# Substitutions in a minibinder against proteasome assembly chaperone 3

A methionine sits in a loop beside a sheet of largely hydrophobic strands, marking this site on proteasome assembly chaperone 3 from Sphaeropleales. A 63-residue minibinder meets it with two helices. All structures and binding changes here are computed by modelling, not measured.

Target: MSTASSSIPAGFPVAVKSVAVDIDGLATDIIINTYLDAIVLIASQLGTMGTIIQAKQDATFEGKTTFSTSVLVGKRDEPLLTVAARQLVEHANSKGITKPLLCCLAFKEHTLETVKQLLAVVKEQQLL

Starting binder: QEEREYRRAIREYRREIRELRQLPGDPEIRAEAERLIRELEEAVRALEILIEAARQFRARRAQ

A model of the two together, with the target as the first chain:
């Protein structure tokens, strides 16, 4: 029997990154938990996990890469949150990340500026 | 609490998976059911990860 050794339990993150920043003048926690089979990104101004959007790369067909998003938890139709998750997974993919991204977004207000500042922080702090 | 909400969603998705597995054996129906089952299993796995992530988020804030 040959089994590759793993030092990382399936139920725990393999890496954690976090920053605290202001987005639209509000204290915002951004936390990246990397797991063996997924990445969880939390961006929270409310102290909760917020709306959960899974963003993932679709199976490549004829050399074209596309991305899909789905709301796993959340009652509101919030198209700007879906836009944020899509931009985040596209950014992650540009860095070679192919794991699904679970975006946990809890902002006081959902505006284009919020989405822009979130993406800027993720890029500037190299969180993905 | 968020963990309770995530566990409820998992139970609902697992119920849907069981129902899809009981559909008739017609090839087109089976193929679509298997595709949907895979999507639901991915959602269940994501929610299981989120339960752990929520625990860590709460613990971080309790410091």
């Amino acid at each position: 029997m040959s089994t590759a050794s793993s030092s990382i339990p399936a139920g725990f993150p393999v890496a954690v990154k976090s920053v605290a920043v202001d987005i639209d003048g509000l204290a915002t926690d951004i936390i990246i938990n990397t797991y063996l089979d997924a990445i969880v990104l939390i961006a929270s101004q409310l102290g909760t996990m917020g709306t959960i959007i899974q963003a993932k790369q679709d199976a490549t067909f004829e050399g074209k890469t596309t991305f899909s998003t789905s709301v796993l938890v959340g009652k509101r139709d919030e198209p700007l949150l879906t836009v944020a998750a899509r931009q985040l997974v596209e950014h992650a993919n540009s860095k070679g990340i192919t794991k699904p991204l679970l975006c946990c977004l809890a902002f006081k207000e959902h505006t284009l500026e919020t989405v822009k500042q979130l993406l800027a922080v993720v890029k500037e702090q190299q969180l993905l | 609490q968020e963990e309770r909400e995530y566990r409820r969603a998992i139970r609902e998705y697992r119920r849907e998976i069981r129902e899809l597995r009981q559909l008739p054996g017609d090839p087109e129906i089976r193929a679509e059911a298997e595709r949907l089952i895979r999507e639901l299993e991915e959602a269940v796995r994501a929610l299981e990860i989120l339960i752990e992530a929520a625990r860590q988020f709460r613990a971080r804030r309790a410091q």

Each variant alters the binder and is compared with the incumbent, the best design so far.

## Leu50→Phe/Ala53→Asn

On helix 2, Leu50 touches target Ile52 and Leu102, and Ala53 touches target Val40. Would these substitutions strengthen the grip?

Result: No, the predicted grip is far weaker. No reliable bound arrangement emerges; extra bulk and polarity may suit this hydrophobic patch poorly.

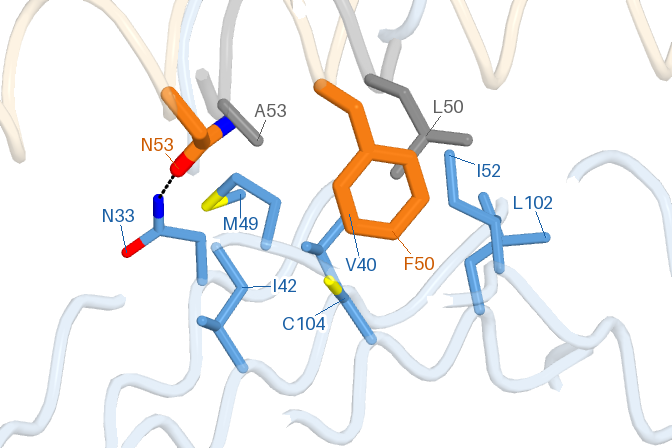
Leu50→Phe/Ala53→Asn near target Val40, Ile52 and Leu102, with old side chains gray, new ones orange and target residues blue. The close-ups each come from a single predicted structure, whose polar contacts are dashed; the description keeps to bonds found in a majority of the models.

## Tyr6→Phe/Ala46→Ser

Tyr6, on helix 1, contacts target Ile52 and Val73; Ala46, on helix 2, contacts target Leu102. Would this variant bind weaker or stronger?

Result: Stronger, the model predicts, and it becomes the incumbent. Phe6 adds target Met49, while Ser46 adds a hydrogen bond to target Gln54. Either could explain the gain.

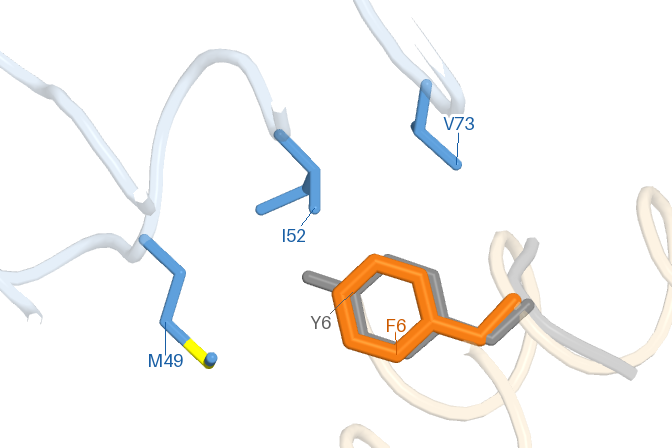
Tyr6→Phe beside target Met49, Ile52 and Val73.

## Leu47→Phe/Leu50→Lys

Leu47 grazes target Leu72 and Val73, while Leu50 rests against target Val40, Ile52 and Leu102. How would these substitutions change the interaction?

Result: They are predicted to weaken it greatly, leaving the binder's placement uncertain. Burying lysine's charge among hydrophobic residues is probably costly.

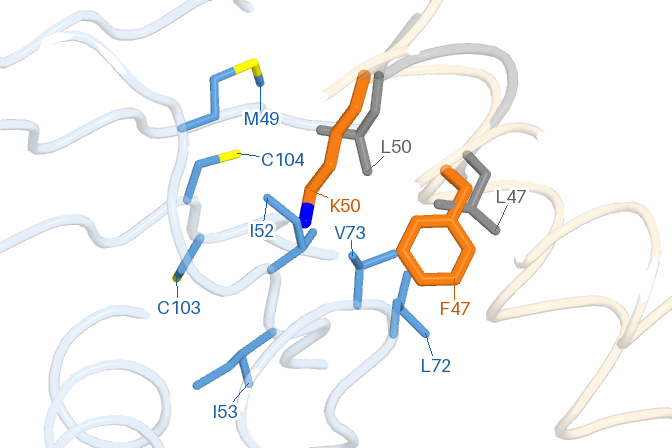
Leu47→Phe/Leu50→Lys, overlaid on the earlier pose, near target Ile52, Leu72 and Val73.

## Glu42→Arg/Arg61→Ala

Glu42 forms a salt bridge with target Lys56, and Arg61 hydrogen-bonds to the backbone of target Gly47. Does this pair strengthen binding?

Result: No, predicted binding gets weaker. Arg42 puts positive charge beside the lysine and Ala61 has no lasting contact; both plausibly hurt.

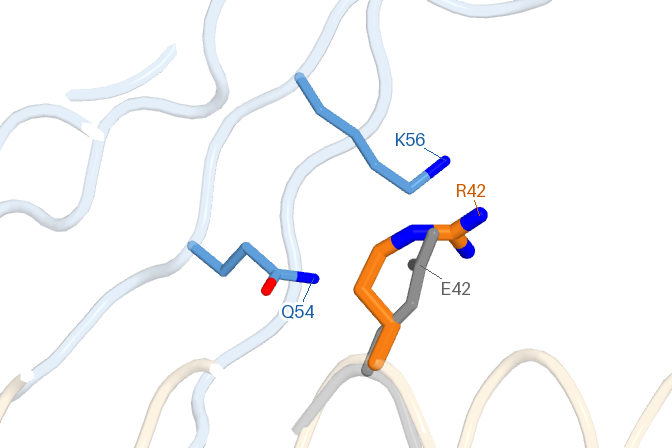
Glu42→Arg near target Gln54 and Lys56.

## Ser46→Val/Arg61→Ala

Ser46 engages target Gln54 and Leu102; Arg61 reaches target Gly47. Would these substitutions tighten the hold?

Result: No, the modelled hold is much looser. Only the Leu102 contact survives at these positions, and helix 1 loses contacts with target Leu72 and Val73. Valine, branched next to the backbone, may sit awkwardly here.

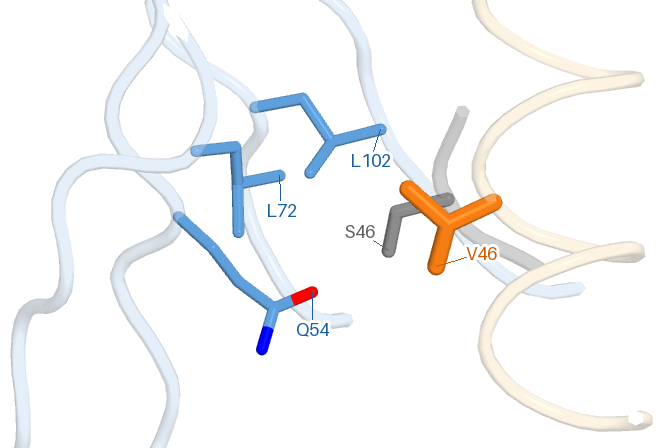
Ser46→Val beside target Gln54, Leu72 and Leu102.

## Ser46→Trp/Arg61→Asn

Ser46 and Arg61 hydrogen-bond to target Gln54 and Gly47, respectively. Would this variant bind weaker or stronger?

Result: Far weaker, by prediction. Both bonds go. Trp46 spreads onto target Tyr35, Asp37 and Ala38, but binder Ala53 leaves target Val40, suggesting that the ring displaces the helix.

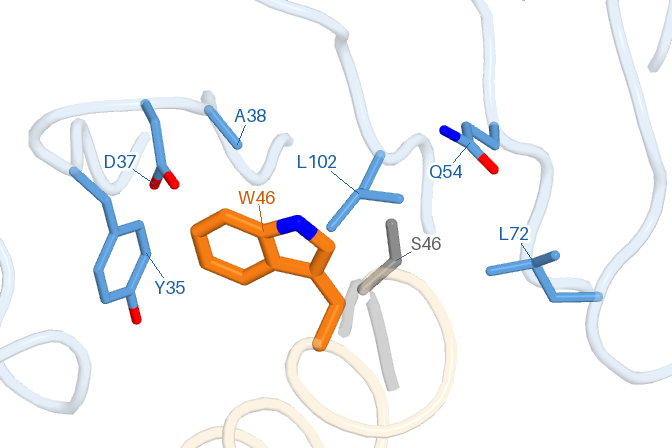
Ser46→Trp among target Tyr35, Asp37, Ala38 and Leu102.

## Tyr13→Ala/Arg61→Ala

Tyr13, on helix 1, hydrogen-bonds to the backbone of target Leu72, as Arg61 does to target Gly47. How would two alanines change the interaction?

Result: They are expected to weaken it. Neither maintains a target contact, presumably because a methyl group cannot supply those bonds.

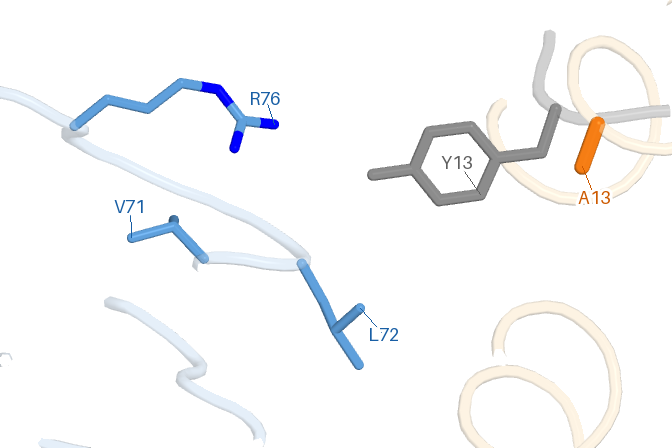
Tyr13→Ala near target Val71, Leu72 and Arg76.

## Glu5→Ser/Leu50→Lys

Glu5 leans on target Val73, and Leu50 on target Val40, Ile52 and Leu102. Does this pair strengthen binding?

Result: No, computed binding falls sharply, with no dependable complex. Lys50 has now done this with different partners, making its charge the likely cause.

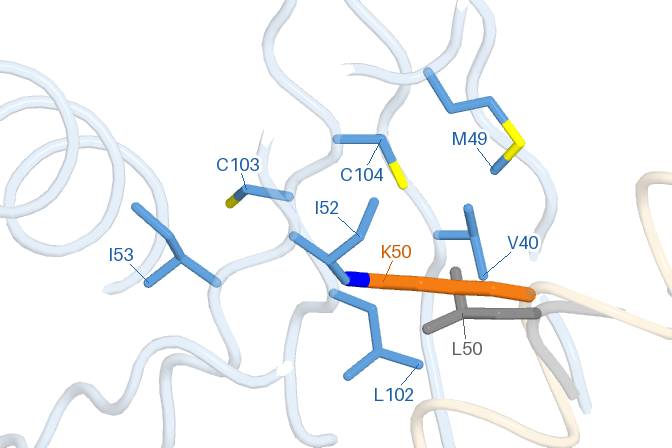
Leu50→Lys, overlaid on the earlier pose, near target Val40, Ile52 and Leu102.

## Glu42→Asp/Ser46→Thr

Glu42 pairs with target Lys56, and Ser46 bonds to target Gln54. Would these conservative substitutions strengthen the grip?

Result: No, the predicted grip is much weaker. Both interactions vanish, along with several helix 1 contacts. Aspartate may be too short, and threonine shares valine's branching.

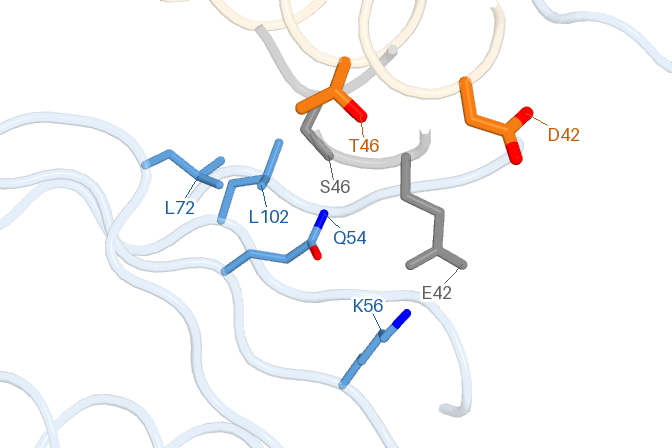
Glu42→Asp/Ser46→Thr near target Gln54, Lys56 and Leu102.

## Glu42→Ala/Ala53→Val

Glu42 bridges to target Lys56, while Ala53 meets target Val40. Would this variant bind weaker or stronger?

Result: Weaker, according to the model. Val53 adds target Met49, but the salt bridge goes and binder Gln56 leaves target Pro13. Lost charge pairing or crowding could be responsible.

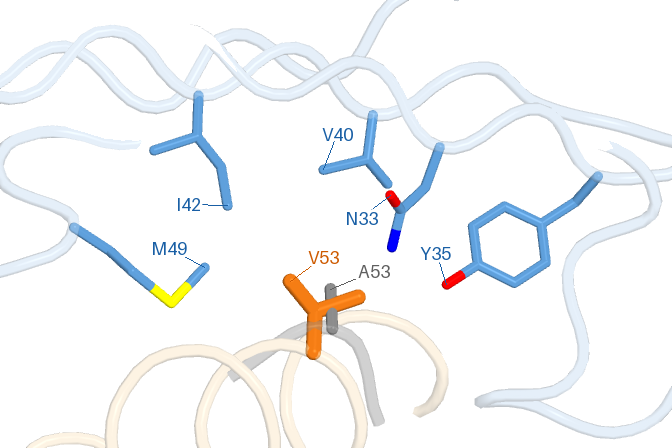
Ala53→Val near target Val40, Ile42 and Met49.

## Tyr13→Val/Phe57→Thr

Tyr13 bonds to target Leu72. Phe57, late in helix 2, covers target Ile31, Ile42 and the Gly47–Met49 loop. How would these substitutions change the interaction?

Result: They would weaken it severely in the model, which finds no convincing placement. Threonine probably cannot fill the ring's space, and valine cannot replace tyrosine's hydroxyl.

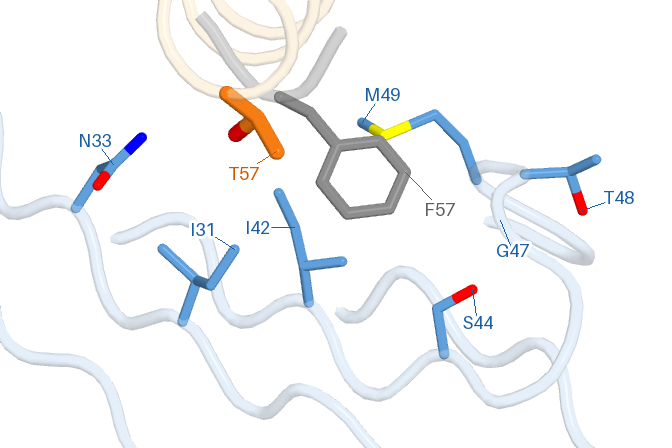
Phe57→Thr near target Ile31, Ile42 and Met49.

## Ala9→Val/Ala53→Phe

Ala9 just brushes target Val73, and Ala53 touches target Val40. Does enlarging both strengthen binding?

Result: No, predicted binding gets far weaker. Phe53 gains target Ile31, Asn33, Ile42 and Met49, yet binder Glu5, Tyr13 and Leu50 each lose a contact. The added bulk may prop the surfaces apart.

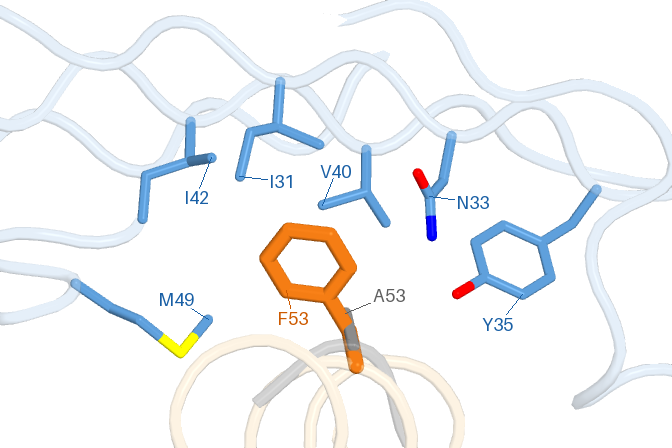
Ala53→Phe among target Ile31, Asn33, Val40, Ile42 and Met49.

## Phe6→Tyr/Ser46→Val

Phe6 contacts target Met49, Ile52 and Val73; Ser46 contacts target Gln54 and Leu102. Would these substitutions improve the grip?

Result: No, the computed grip weakens greatly. Tyr6 keeps only Val73, and Val46 trades Gln54 for target Leu72. Valine at 46 again accompanies a steep drop, though the restored hydroxyl at 6 may contribute.

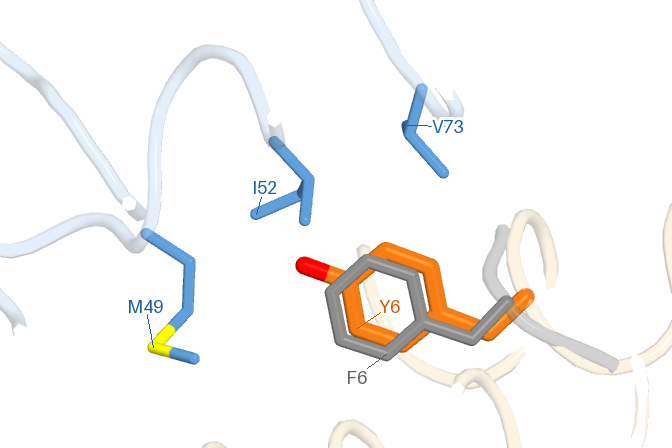
Phe6→Tyr beside target Met49, Ile52 and Val73.

## Ala9→Trp/Phe57→Val

Ala9 skims target Val73, while Phe57 spans target Ile31, Ile42 and the Met49 loop. Would this variant bind weaker or stronger?

Result: Much weaker, the prediction says, with no trustworthy binding position. Shrinking residue 57 may leave a hollow, and Trp9 may not fit.

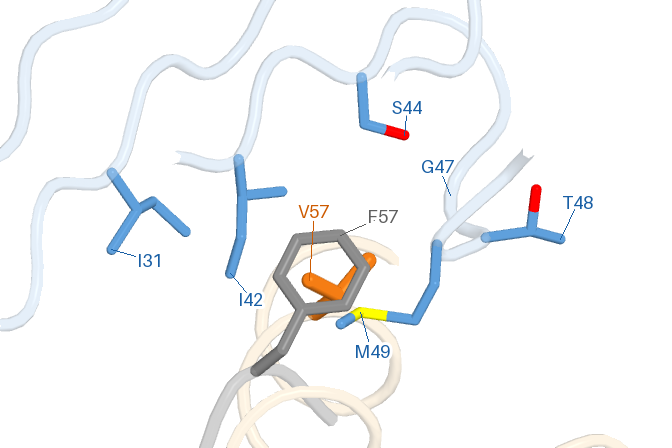
Phe57→Val near target Ile31, Ile42 and Met49.

## Phe57→Tyr/Arg61→Gln

Phe57 lies against target Ile31, Ile42 and the Met49 loop, where Arg61 bonds to target Gly47. How would these substitutions change the interaction?

Result: They are predicted to strengthen it, and both enter the incumbent. Tyr57 keeps the ring's contacts and hydrogen-bonds to target Ser44, while Gln61 preserves the Gly47 bond. Adding a polar link without sacrificing packing plausibly helps.

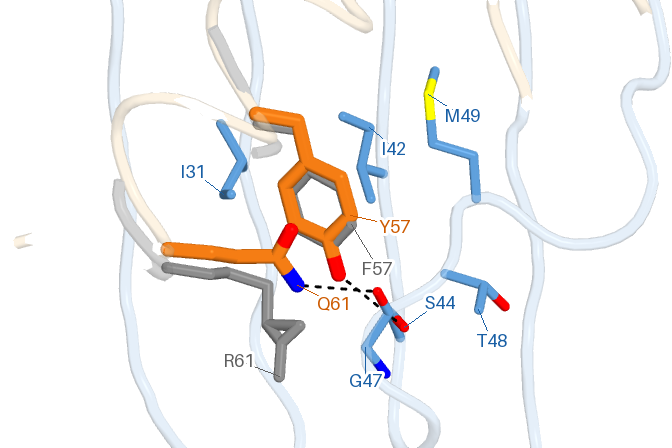
Phe57→Tyr/Arg61→Gln near target Ile31, Ser44 and Gly47.

## Ser46→Leu/Leu50→Ile

Ser46 bonds to target Gln54 and touches target Leu102; Leu50 contacts target Val40, Ile52 and Leu102. Does this pair strengthen binding?

Result: Yes, modelled binding strengthens, and both are carried forward. Leu46 nestles against Gln54 and Leu102, and Ile50 adds target Met49. Binder Arg45 gains a salt bridge to target Asp37 as Glu42 loses its own. Better hydrophobic fit seems to outweigh the lost polar bonds, with leucine avoiding valine's early branch.

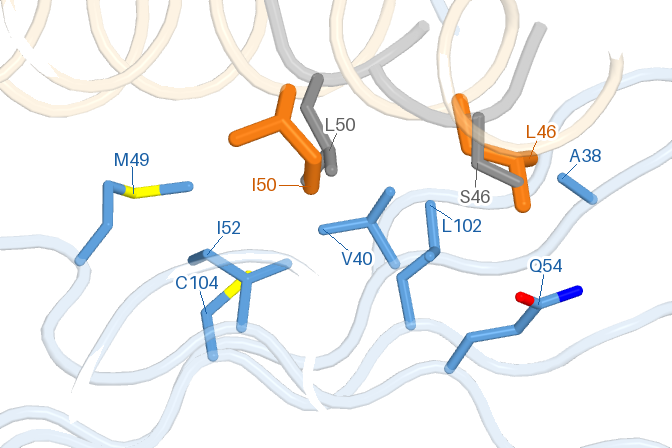
Ser46→Leu/Leu50→Ile among target Val40, Met49, Ile52, Gln54 and Leu102.

## Phe6→Leu/Arg45→Tyr

Phe6 touches target Met49, Ile52 and Val73, and Arg45 pairs with target Asp37. Would these substitutions strengthen the grip?

Result: No, the expected grip is weaker. Leu6 reaches only Val73, and Tyr45 replaces the salt bridge with a hydrogen bond. Reduced packing and lost charge could both matter.

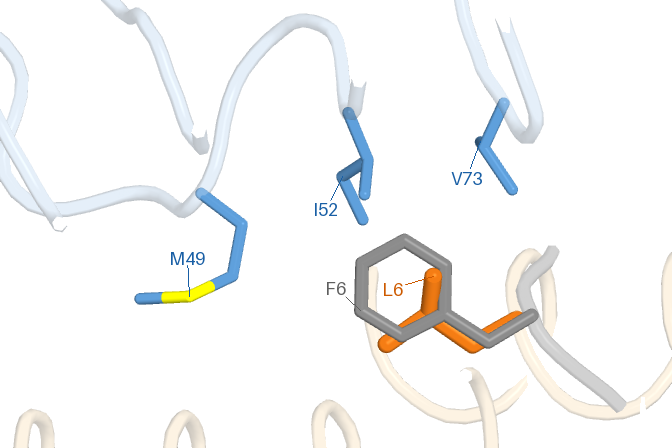
Phe6→Leu beside target Met49, Ile52 and Val73.

## Tyr13→Phe/Ile49→Leu

Tyr13 bonds to the backbone of target Leu72, and binder Ile49 rests on target Tyr35. Would this variant bind weaker or stronger?

Result: Weaker, the model suggests. Leu49 adds target Gly11, but Phe13 merely grazes Leu72 and binder Arg60 leaves target Ile31. The missing hydroxyl is a plausible cause.

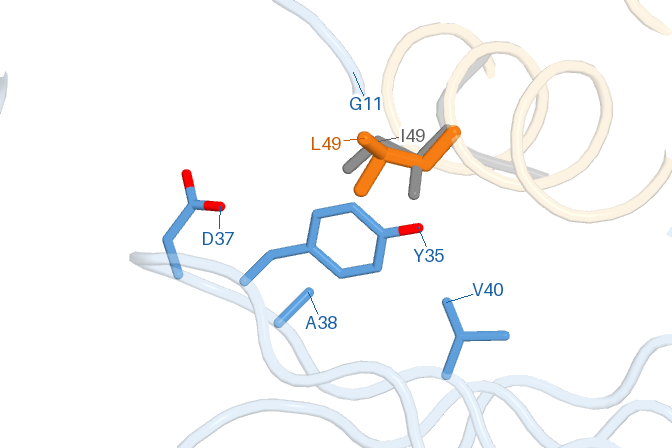
Ile49→Leu near target Gly11 and Tyr35.

## Glu2→Ser/Leu47→Trp

Glu2 touches target Thr48 and bonds to the backbone of target Met49 and Gly50. Leu47 contacts target Leu72 and Val73. How would these substitutions change the interaction?

Result: They are predicted to weaken it greatly. Ser2 lets go, and although Trp47 keeps both neighbors, the binder shifts and its Phe6 loses target Met49 and Ile52. A lost anchor, an oversized ring or both may move it.

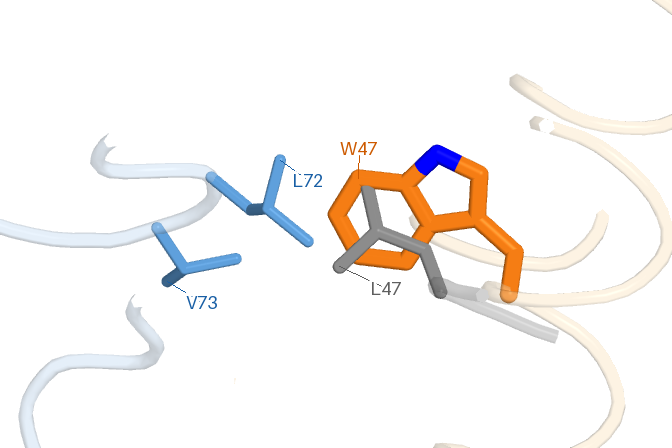
Leu47→Trp beside target Leu72 and Val73.

## What the predictions favor

The best design carries Tyr6→Phe/Ala46→Leu/Leu50→Ile/Phe57→Tyr/Arg61→Gln. Its interface is confidently modelled, and its predicted binding is far stronger than the starting binder's.

Final binder: QEEREFRRAIREYRREIRELRQLPGDPEIRAEAERLIRELEEAVRLLEIIIEAARQYRARQAQ

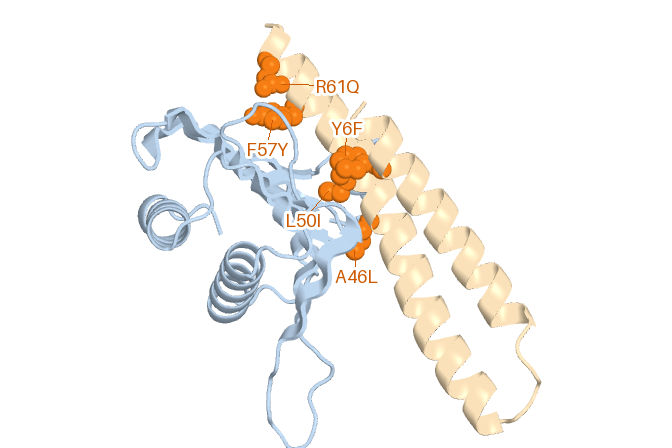
The final complex, with the target pale blue, the binder pale orange and side chains that differ from the start as orange spheres.

Substitutions came in pairs, so individual preferences remain inferences. The predictions favor a close-fitting hydrophobic center: binder Phe6 and Ile50 against target Met49 and Ile52, Leu46 against target Leu102, and Leu47 against target Leu72 and Val73. Position 57 favors an aromatic ring over target Ile31 and Ile42; in the final model, Tyr57 hydrogen-bonds to target Asp29 and still touches target Ser44.

Around that center, the predictions favor polar side chains with enough reach: Glu2 to the backbone of target Met49 and Gly50, Tyr13 to that of target Leu72, and Arg45 to target Asp37. They favor keeping alanine at binder positions 9 and 53. They disfavor lysine or phenylalanine at 50, valine, threonine or tryptophan at 46, aromatic rings at 47, and small side chains at 57.